Biochemist: A phenylalanine sits in the tail of our target, the TonB C-terminal domain-containing protein of Sphingobium phenoxybenzoativorans, and our binder is a nanobody.

The target reads: MRYQLALLATFAIPSFACAQTLPPMPTSLESTERLTLPKAARTTAMSSLKGFAAIERGKCKTPVSVQNKLSTVSVPMFVLVSGTGNVSKIVPLNTDCPGLDTVAATEQLRMMKGNTPVPADGQPHWYWTTLDFSVEFQG

The starting nanobody reads: QVQLQESGGGLVQAGGSLRLSCAASGSIDGFSFVTWYRQAPGKQREWVATMFGSGRLFYASSVEGRFTLSRDNAKNTVYLQMNSLKPEDTAVYYCNLDLGGENYWGQGTQVTVSS

Structure prediction before any mutation:
Amino acid sequence: MRYQLALLATFAIPSFACAQTLPPMPTSLESTERLTLPKAARTTAMSSLKGFAAIERGKCKTPVSVQNKLSTVSVPMFVLVSGTGNVSKIVPLNTDCPGLDTVAATEQLRMMKGNTPVPADGQPHWYWTTLDFSVEFQG
Amino acid sequence: QVQLQESGGGLVQAGGSLRLSCAASGSIDGFSFVTWYRQAPGKQREWVATMFGSGRLFYASSVEGRFTLSRDNAKNTVYLQMNSLKPEDTAVYYCNLDLGGENYWGQGTQVTVSS
Repeated sequence: MRYQLALLATFAIPSFACAQTLPPMPTSLESTERLTLPKAARTTAMSSLKGFAAIERGKCKTPVSVQNKLSTVSVPMFVLVSGTGNVSKIVPLNTDCPGLDTVAATEQLRMMKGNTPVPADGQPHWYWTTLDFSVEFQG
Repeated sequence: QVQLQESGGGLVQAGGSLRLSCAASGSIDGFSFVTWYRQAPGKQREWVATMFGSGRLFYASSVEGRFTLSRDNAKNTVYLQMNSLKPEDTAVYYCNLDLGGENYWGQGTQVTVSS
């Protein structure tokens, strides 16, 4: 009988509060969970060419590392995943080169198609990751 | 919508030269890159050379010093000059154009280098 009276107080809550409120974007990588894909994936050779072309076209000063004749550029990003395991948002963190950031977001979305983790608590969750674009240029 | 056509392949003896052409059906102004690949029978496709829209040129180590990229803007064509050809250069050569974020491929041109 007590629970029937508590029913009136319990139903004042909006039904879709979680769907209307997304967690704020993280402010640091160290406070954010690393993204782990269900199946390992890598950037394609084509996406790497697109990334380096974007650096060239934008005349970007993005750092490029060279090791063993391999040129590599890395793009860190935040990724928001819905409680049901869908990509909601991708936020590249390299503001120095918008063209490269676009390539990185596009490639990350491709890698996560049918390959997105489902957050354990069923709530929207921010992750971080880094994409590496590599080409072997020998001169 | 751009179409690419490779040409200039053929049979050549070792030490010979060929010039491949990658001709576009329309303007290639503002292209991001043009890349040559090659594929020998039973092997994976191999990157050969890339021209970025900036004009920067890159070559695979196996062809560096022997192959040269150039372009003719008036003809919307990129060339691959292949000198000092070796039997291991035998392959179908493909051109890929990235223009406006879209990738266009030609049908390929056969290069055969006899010993």

Structural biologist: That is the target's Phe137, which forms the site with a helix spanning Met46 to Arg57. Every structure and binding verdict here is computed, not measured. Numbering is sequential along each chain, with no antibody scheme, and our first reference is the starting nanobody.

Biochemist: Describe the effect of the nanobody mutations Leu57 to Lys in CDR2 and Leu99 to Glu in CDR3.

Structural biologist: Predicted affinity falls sharply. Neither leucine touches the target steadily, yet the mutant has no reliable placement, so contacts don't explain this.

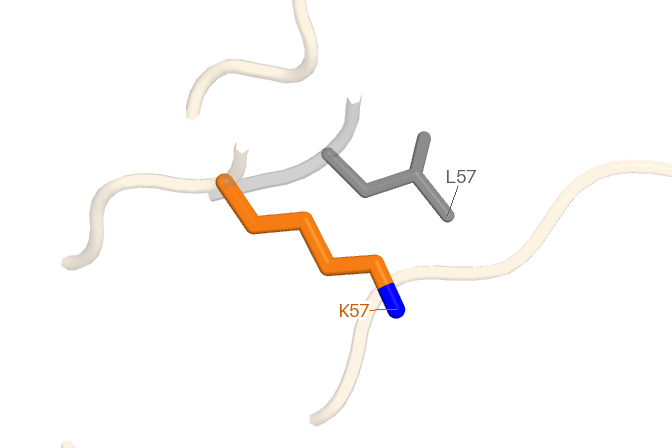
Leu57 to Lys, with old side chains gray, new ones orange and target residues blue, though none is near enough to appear here. Each close-up shows one of several predicted models, with close polar atoms joined by dashes; the description keeps to bonds found in a majority of the models.

Biochemist: What are Ser32 to Asp in CDR1 and Asp98 to Glu likely to do?

Structural biologist: Likely diminish binding. Ser32 hydrogen-bonds to the target's Arg57, and Asp98 forms a salt bridge with its Lys50. Both new acids look complementary, but docking becomes uncertain, so geometry may matter as well as charge.

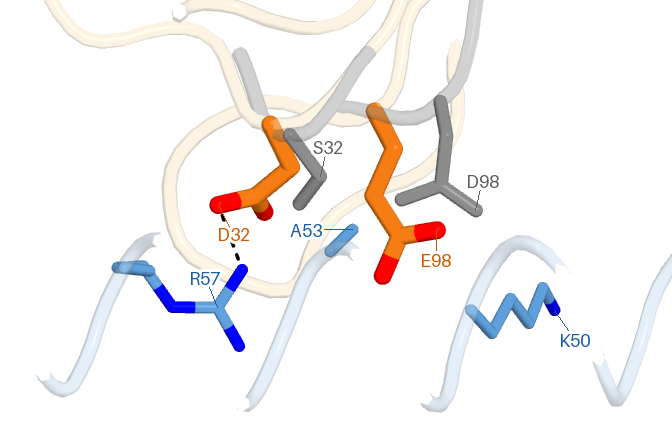
Ser32 to Asp and Asp98 to Glu, near target Lys50, Ala53 and Arg57.

Biochemist: True or false: with Thr50 to Lys in CDR2 and Asn103 to Phe in CDR3, it binds less tightly than the reference.

Structural biologist: True, far less tightly by prediction, with no convincing pose. Thr50 grazes the target's Leu49, an awkward neighbor for a charge. Asn103 touches target Met46 and makes a hydrogen bond to target Lys50 that a phenyl ring cannot.

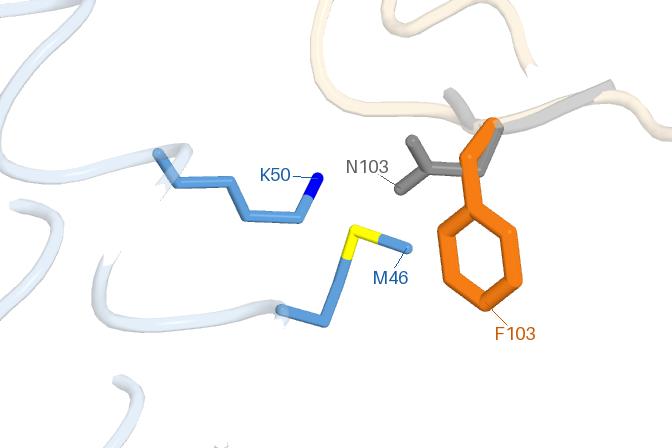
Asn103 to Phe, laid onto the reference pose by target Met46 and Lys50.

Biochemist: How does affinity respond to Ser32 to Val with Asn96 to His in CDR3?

Structural biologist: Predicted affinity drops steeply, and the pose is unresolved. Valine lacks serine's hydroxyl for the target's Arg57, while histidine might crowd the target's Met46, which Asn96 only brushes.

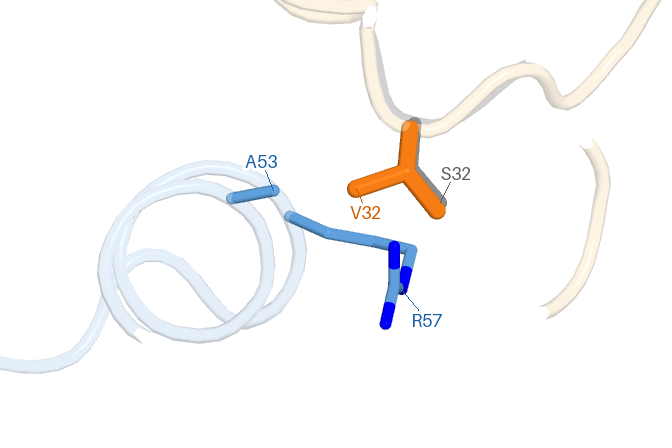
Ser32 to Val, laid onto the reference pose by target Ala53 and Arg57.

Biochemist: What should we expect from Ser32 to Gly with Ser54 to Tyr in CDR2?

Structural biologist: Much weaker predicted binding, without a settled pose. These serines hydrogen-bond to the target's Arg57 and Glu56 respectively. Glycine has no hydroxyl and tyrosine holds its own much farther out, so both bonds may be lost.

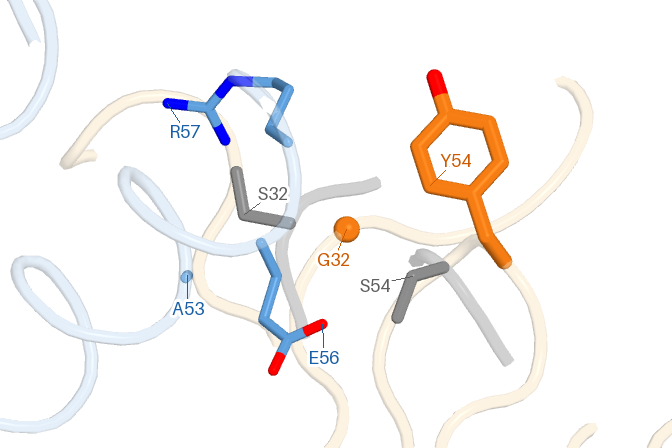
Ser32 to Gly and Ser54 to Tyr, laid onto the reference pose by target Ala53, Glu56 and Arg57.

Biochemist: True or false: Ser32 to Asp with Phe52 to Gly in CDR2 loosens binding.

Structural biologist: True, the mutant is predicted to bind less tightly, with uncertain placement. The nanobody's Phe52 nestles against the target's own Phe52, Ala53, Glu56 and Phe137. Glycine probably leaves a cavity, although the serine that bonds to target Arg57 changes too.

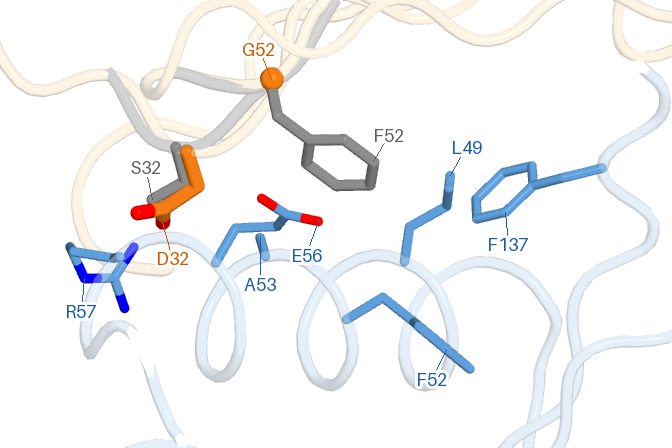
Phe52 to Gly and Ser32 to Asp, laid onto the reference pose by target Phe52, Ala53, Glu56, Arg57 and Phe137.

Biochemist: Describe the effect of Phe58 to Val in CDR2 with Leu99 to Glu.

Structural biologist: Predicted affinity rises greatly, and this mutant becomes the reference. Phe58 meets only the target's Phe137, whereas valine also reaches its Leu49 and Val135. The nanobody shifts, bringing framework Tyr37 and Trp47 against target Met46, and Trp47 against Leu49. Its Phe33 leaves Met46 and Lys50, and Asp98 trades target Lys50 for Arg57.

The smaller side chain may let the hydrophobic surfaces fit more closely. Position 99 makes no steady contact either way, but I cannot separate the two mutations.

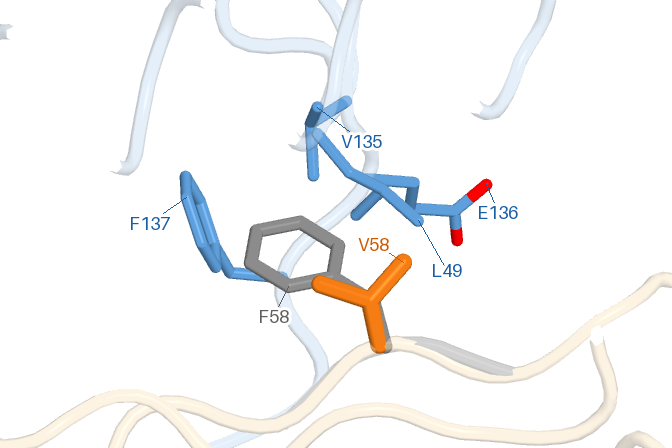
Phe58 to Val, with the old binder laid onto the new pose by target Leu49, Val135 and Phe137.

Biochemist: From there, what are Val58 to Ile and Tyr59 to Glu in CDR2 likely to do?

Structural biologist: Likely diminish binding greatly, as no dependable pose emerges. Isoleucine's extra carbon may crowd valine's niche, and glutamate replaces the ring resting against the target's Gln138.

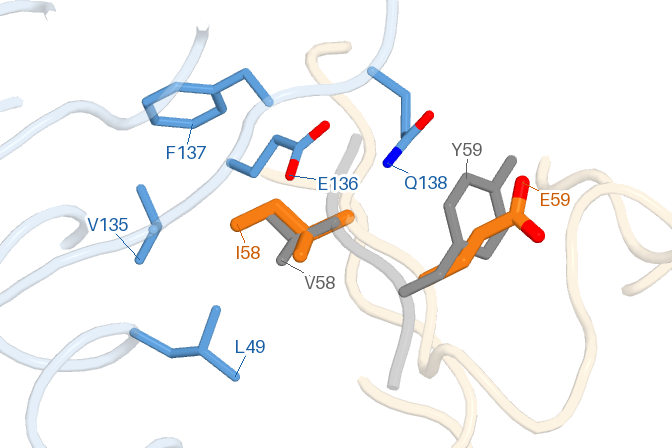
Val58 to Ile and Tyr59 to Glu, near target Leu49, Val135, Phe137 and Gln138.

Biochemist: True or false: Tyr59 to Ser with Asp98 to Ser weakens binding.

Structural biologist: True, predicted binding is far weaker and the placement doubtful. Serine has neither tyrosine's broad face for the target's Gln138 nor aspartate's charge for its Arg57, and either loss could matter.

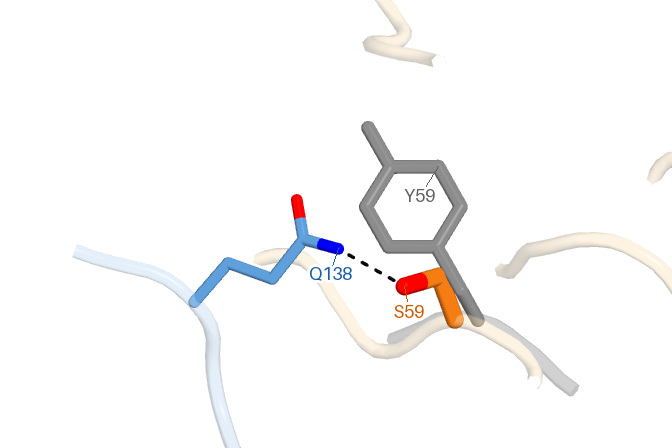
Tyr59 to Ser, beside target Gln138.

Biochemist: How does affinity change with Val58 to Tyr and Asp98 to Tyr?

Structural biologist: Predicted affinity plunges, with no clear docking. The salt bridge to the target's Arg57 cannot form, and a large ring returns to position 58, where it may not fit among target Leu49, Val135 and Phe137.

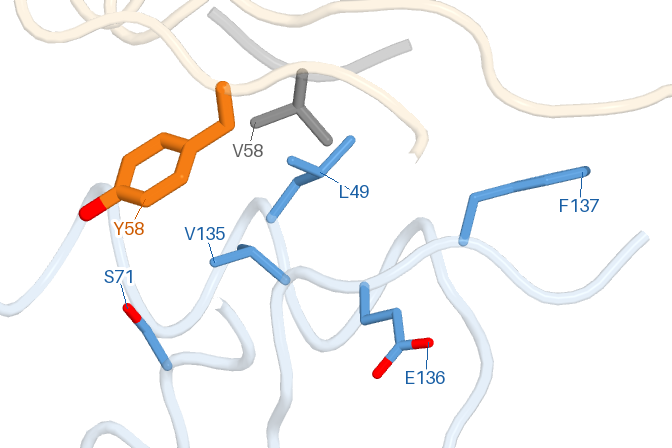
Val58 to Tyr, near target Leu49, Val135 and Phe137.

Biochemist: What do you expect from Ser54 to Ile with Arg56 to Ile, also in CDR2?

Structural biologist: Likely much poorer binding, and no trustworthy pose. Ser54 hydrogen-bonds to the target's Glu56 through both backbone and side chain. Arg56 forms a salt bridge with the same glutamate and leans on target Phe137. Two hydrocarbon side chains would leave that acid short of partners.

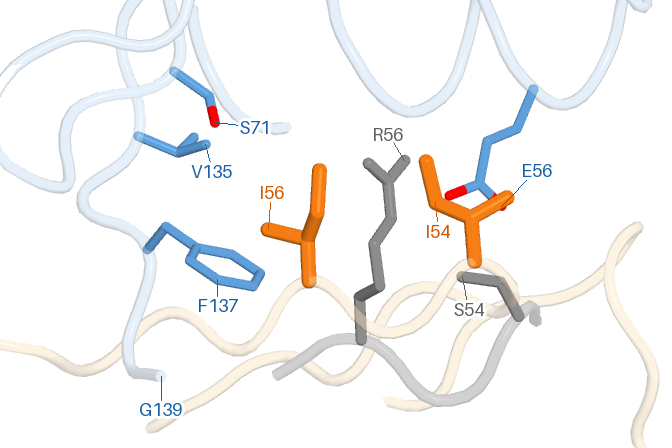
Ser54 to Ile and Arg56 to Ile, near target Glu56 and Phe137.

Biochemist: True or false: Thr50 to Asp with Ser54 to Leu binds less tightly.

Structural biologist: True, far less tightly by prediction, and the arrangement is uncertain. Aspartate puts a charge by the target's greasy Leu49, which threonine skims, while leucine removes the hydroxyl serving target Glu56. Either could be costly.

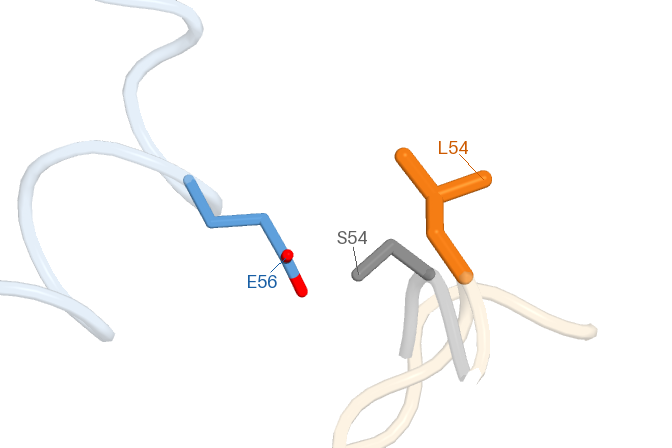
Ser54 to Leu, laid onto the reference pose by target Glu56.

Biochemist: Describe the effect of Arg56 to Pro with Val58 to His.

Structural biologist: Predicted affinity falls a long way, leaving no credible pose. Proline gives up the salt bridge to the target's Glu56 and may distort CDR2. Histidine brings a polar ring into valine's hydrophobic niche.

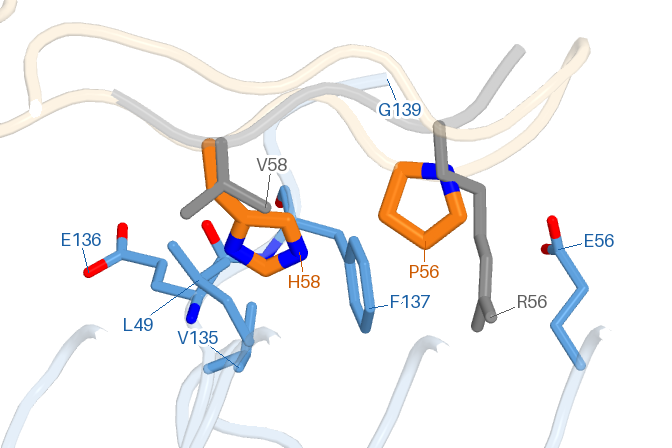
Arg56 to Pro and Val58 to His, laid onto the reference pose by target Leu49, Glu56, Val135 and Phe137.

Biochemist: What are Phe52 to Ser and Asp98 to Tyr likely to do?

Structural biologist: Likely reduce binding severely, with no firm placement. The nanobody's Phe52 now also covers target Leu49, and serine is probably too small and polar for that patch. The charge pair with target Arg57 goes as well.

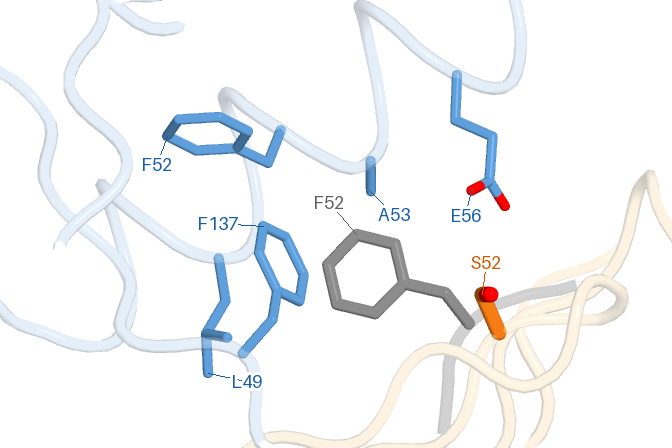
Phe52 to Ser, laid onto the reference pose by target Leu49, Phe52, Ala53, Glu56 and Phe137.

Biochemist: True or false: Ser54 to Arg with Leu57 to Gly weakens binding.

Structural biologist: True, it is predicted to be far weaker, with docking unresolved. Arginine could attract the target's Glu56, but may be too long for serine's spot. Leu57 now makes a backbone-to-backbone hydrogen bond with target Gln138, which glycine's flexibility might unsettle.

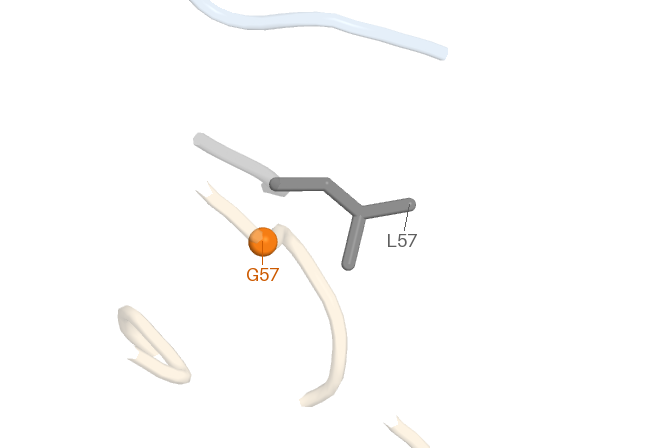
Leu57 to Gly, with no target residue close enough to draw.

Biochemist: How does affinity respond to Phe33 to Ile in CDR1 with Arg56 to Lys?

Structural biologist: Predicted affinity falls heavily. Phe33 touches the target's Leu49 and Ala53, but isoleucine keeps only Ala53. Lysine retains the contact with target Phe137 yet loses the salt bridge to Glu56, suggesting that arginine's reach and forked tip matter beyond its charge.

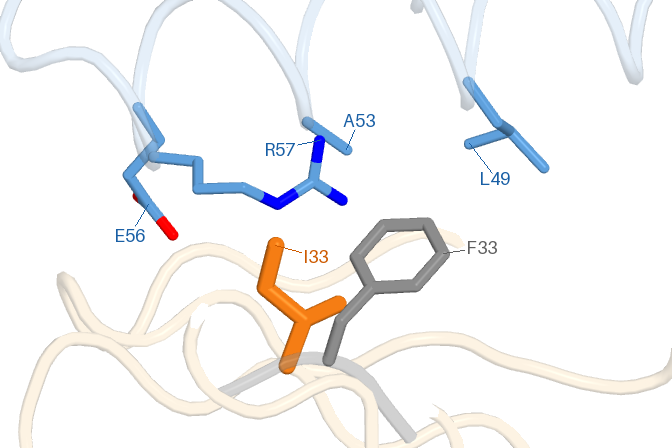
Phe33 to Ile, near target Leu49, Ala53, Glu56 and Arg57.

Biochemist: What are Phe52 to Leu and Leu57 to Lys likely to do?

Structural biologist: Likely enhance binding, so both carry forward. Leucine gives up the target's Leu49 but keeps its Phe52, Ala53, Glu56 and Phe137. Lys57 bonds backbone to backbone with target Gly139 as well as Gln138, and Tyr59 adds a backbone hydrogen bond to Gln138. Phe33 regains target Met46 and Lys50, and framework Glu64 no longer sits by the like-charged target Glu136. Tyr37's contact and Asp98's salt bridge are lost.

Better pairing with the tail may explain the gain, though neither mutation is isolated. Lys57 and Glu99 also make up the first mutant, so their effect apparently depends on the surrounding residues.

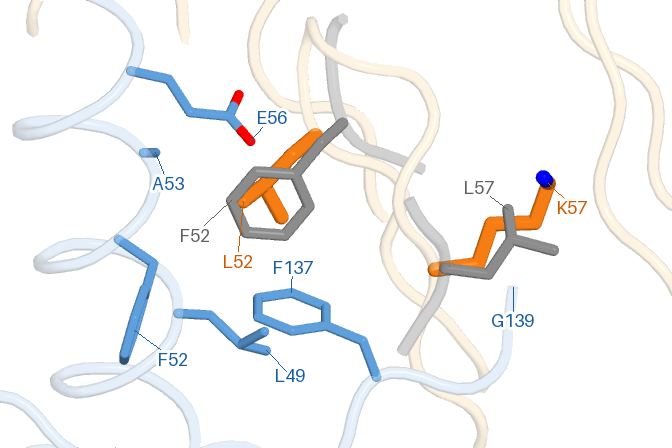
Phe52 to Leu and Leu57 to Lys, near target Phe52, Ala53, Glu56, Phe137 and Gly139.

Biochemist: Which design is best overall?

Structural biologist: That one, carrying Leu52, Lys57, Val58 and Glu99. It is predicted to bind far better than the start, with moderate confidence in the interface.

Its sequence is: QVQLQESGGGLVQAGGSLRLSCAASGSIDGFSFVTWYRQAPGKQREWVATMLGSGRKVYASSVEGRFTLSRDNAKNTVYLQMNSLKPEDTAVYYCNLDEGGENYWGQGTQVTVSS

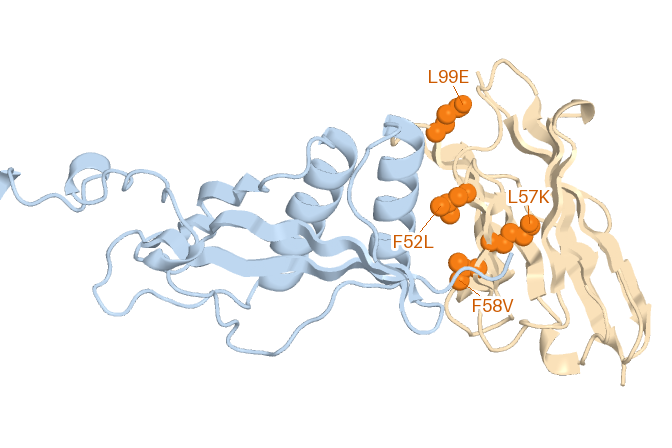
The final complex, with the target pale blue, the nanobody pale orange and side chains differing from the start as orange spheres.

Biochemist: So what does this target want from a binder?

Structural biologist: The predictions favor an interface carried mainly by CDR2. Against the target's hydrophobic patch around Leu49, Ala53 and Phe137, they favor compact valine at nanobody position 58, a substantial hydrophobic residue such as leucine at 52, and support from Phe33, Trp47 and Thr50. The target's Glu56 suits small, polar Ser54 and charged Arg56, while its tail takes backbone hydrogen bonds from positions 57 and 59, with Tyr59 lying against Gln138.

They disfavor charge at 50, tiny residues at 52, bulk at 54 or 58, and replacing Phe33, Arg56 or Tyr59. Since every mutation comes paired with another, each single-position preference remains an inference.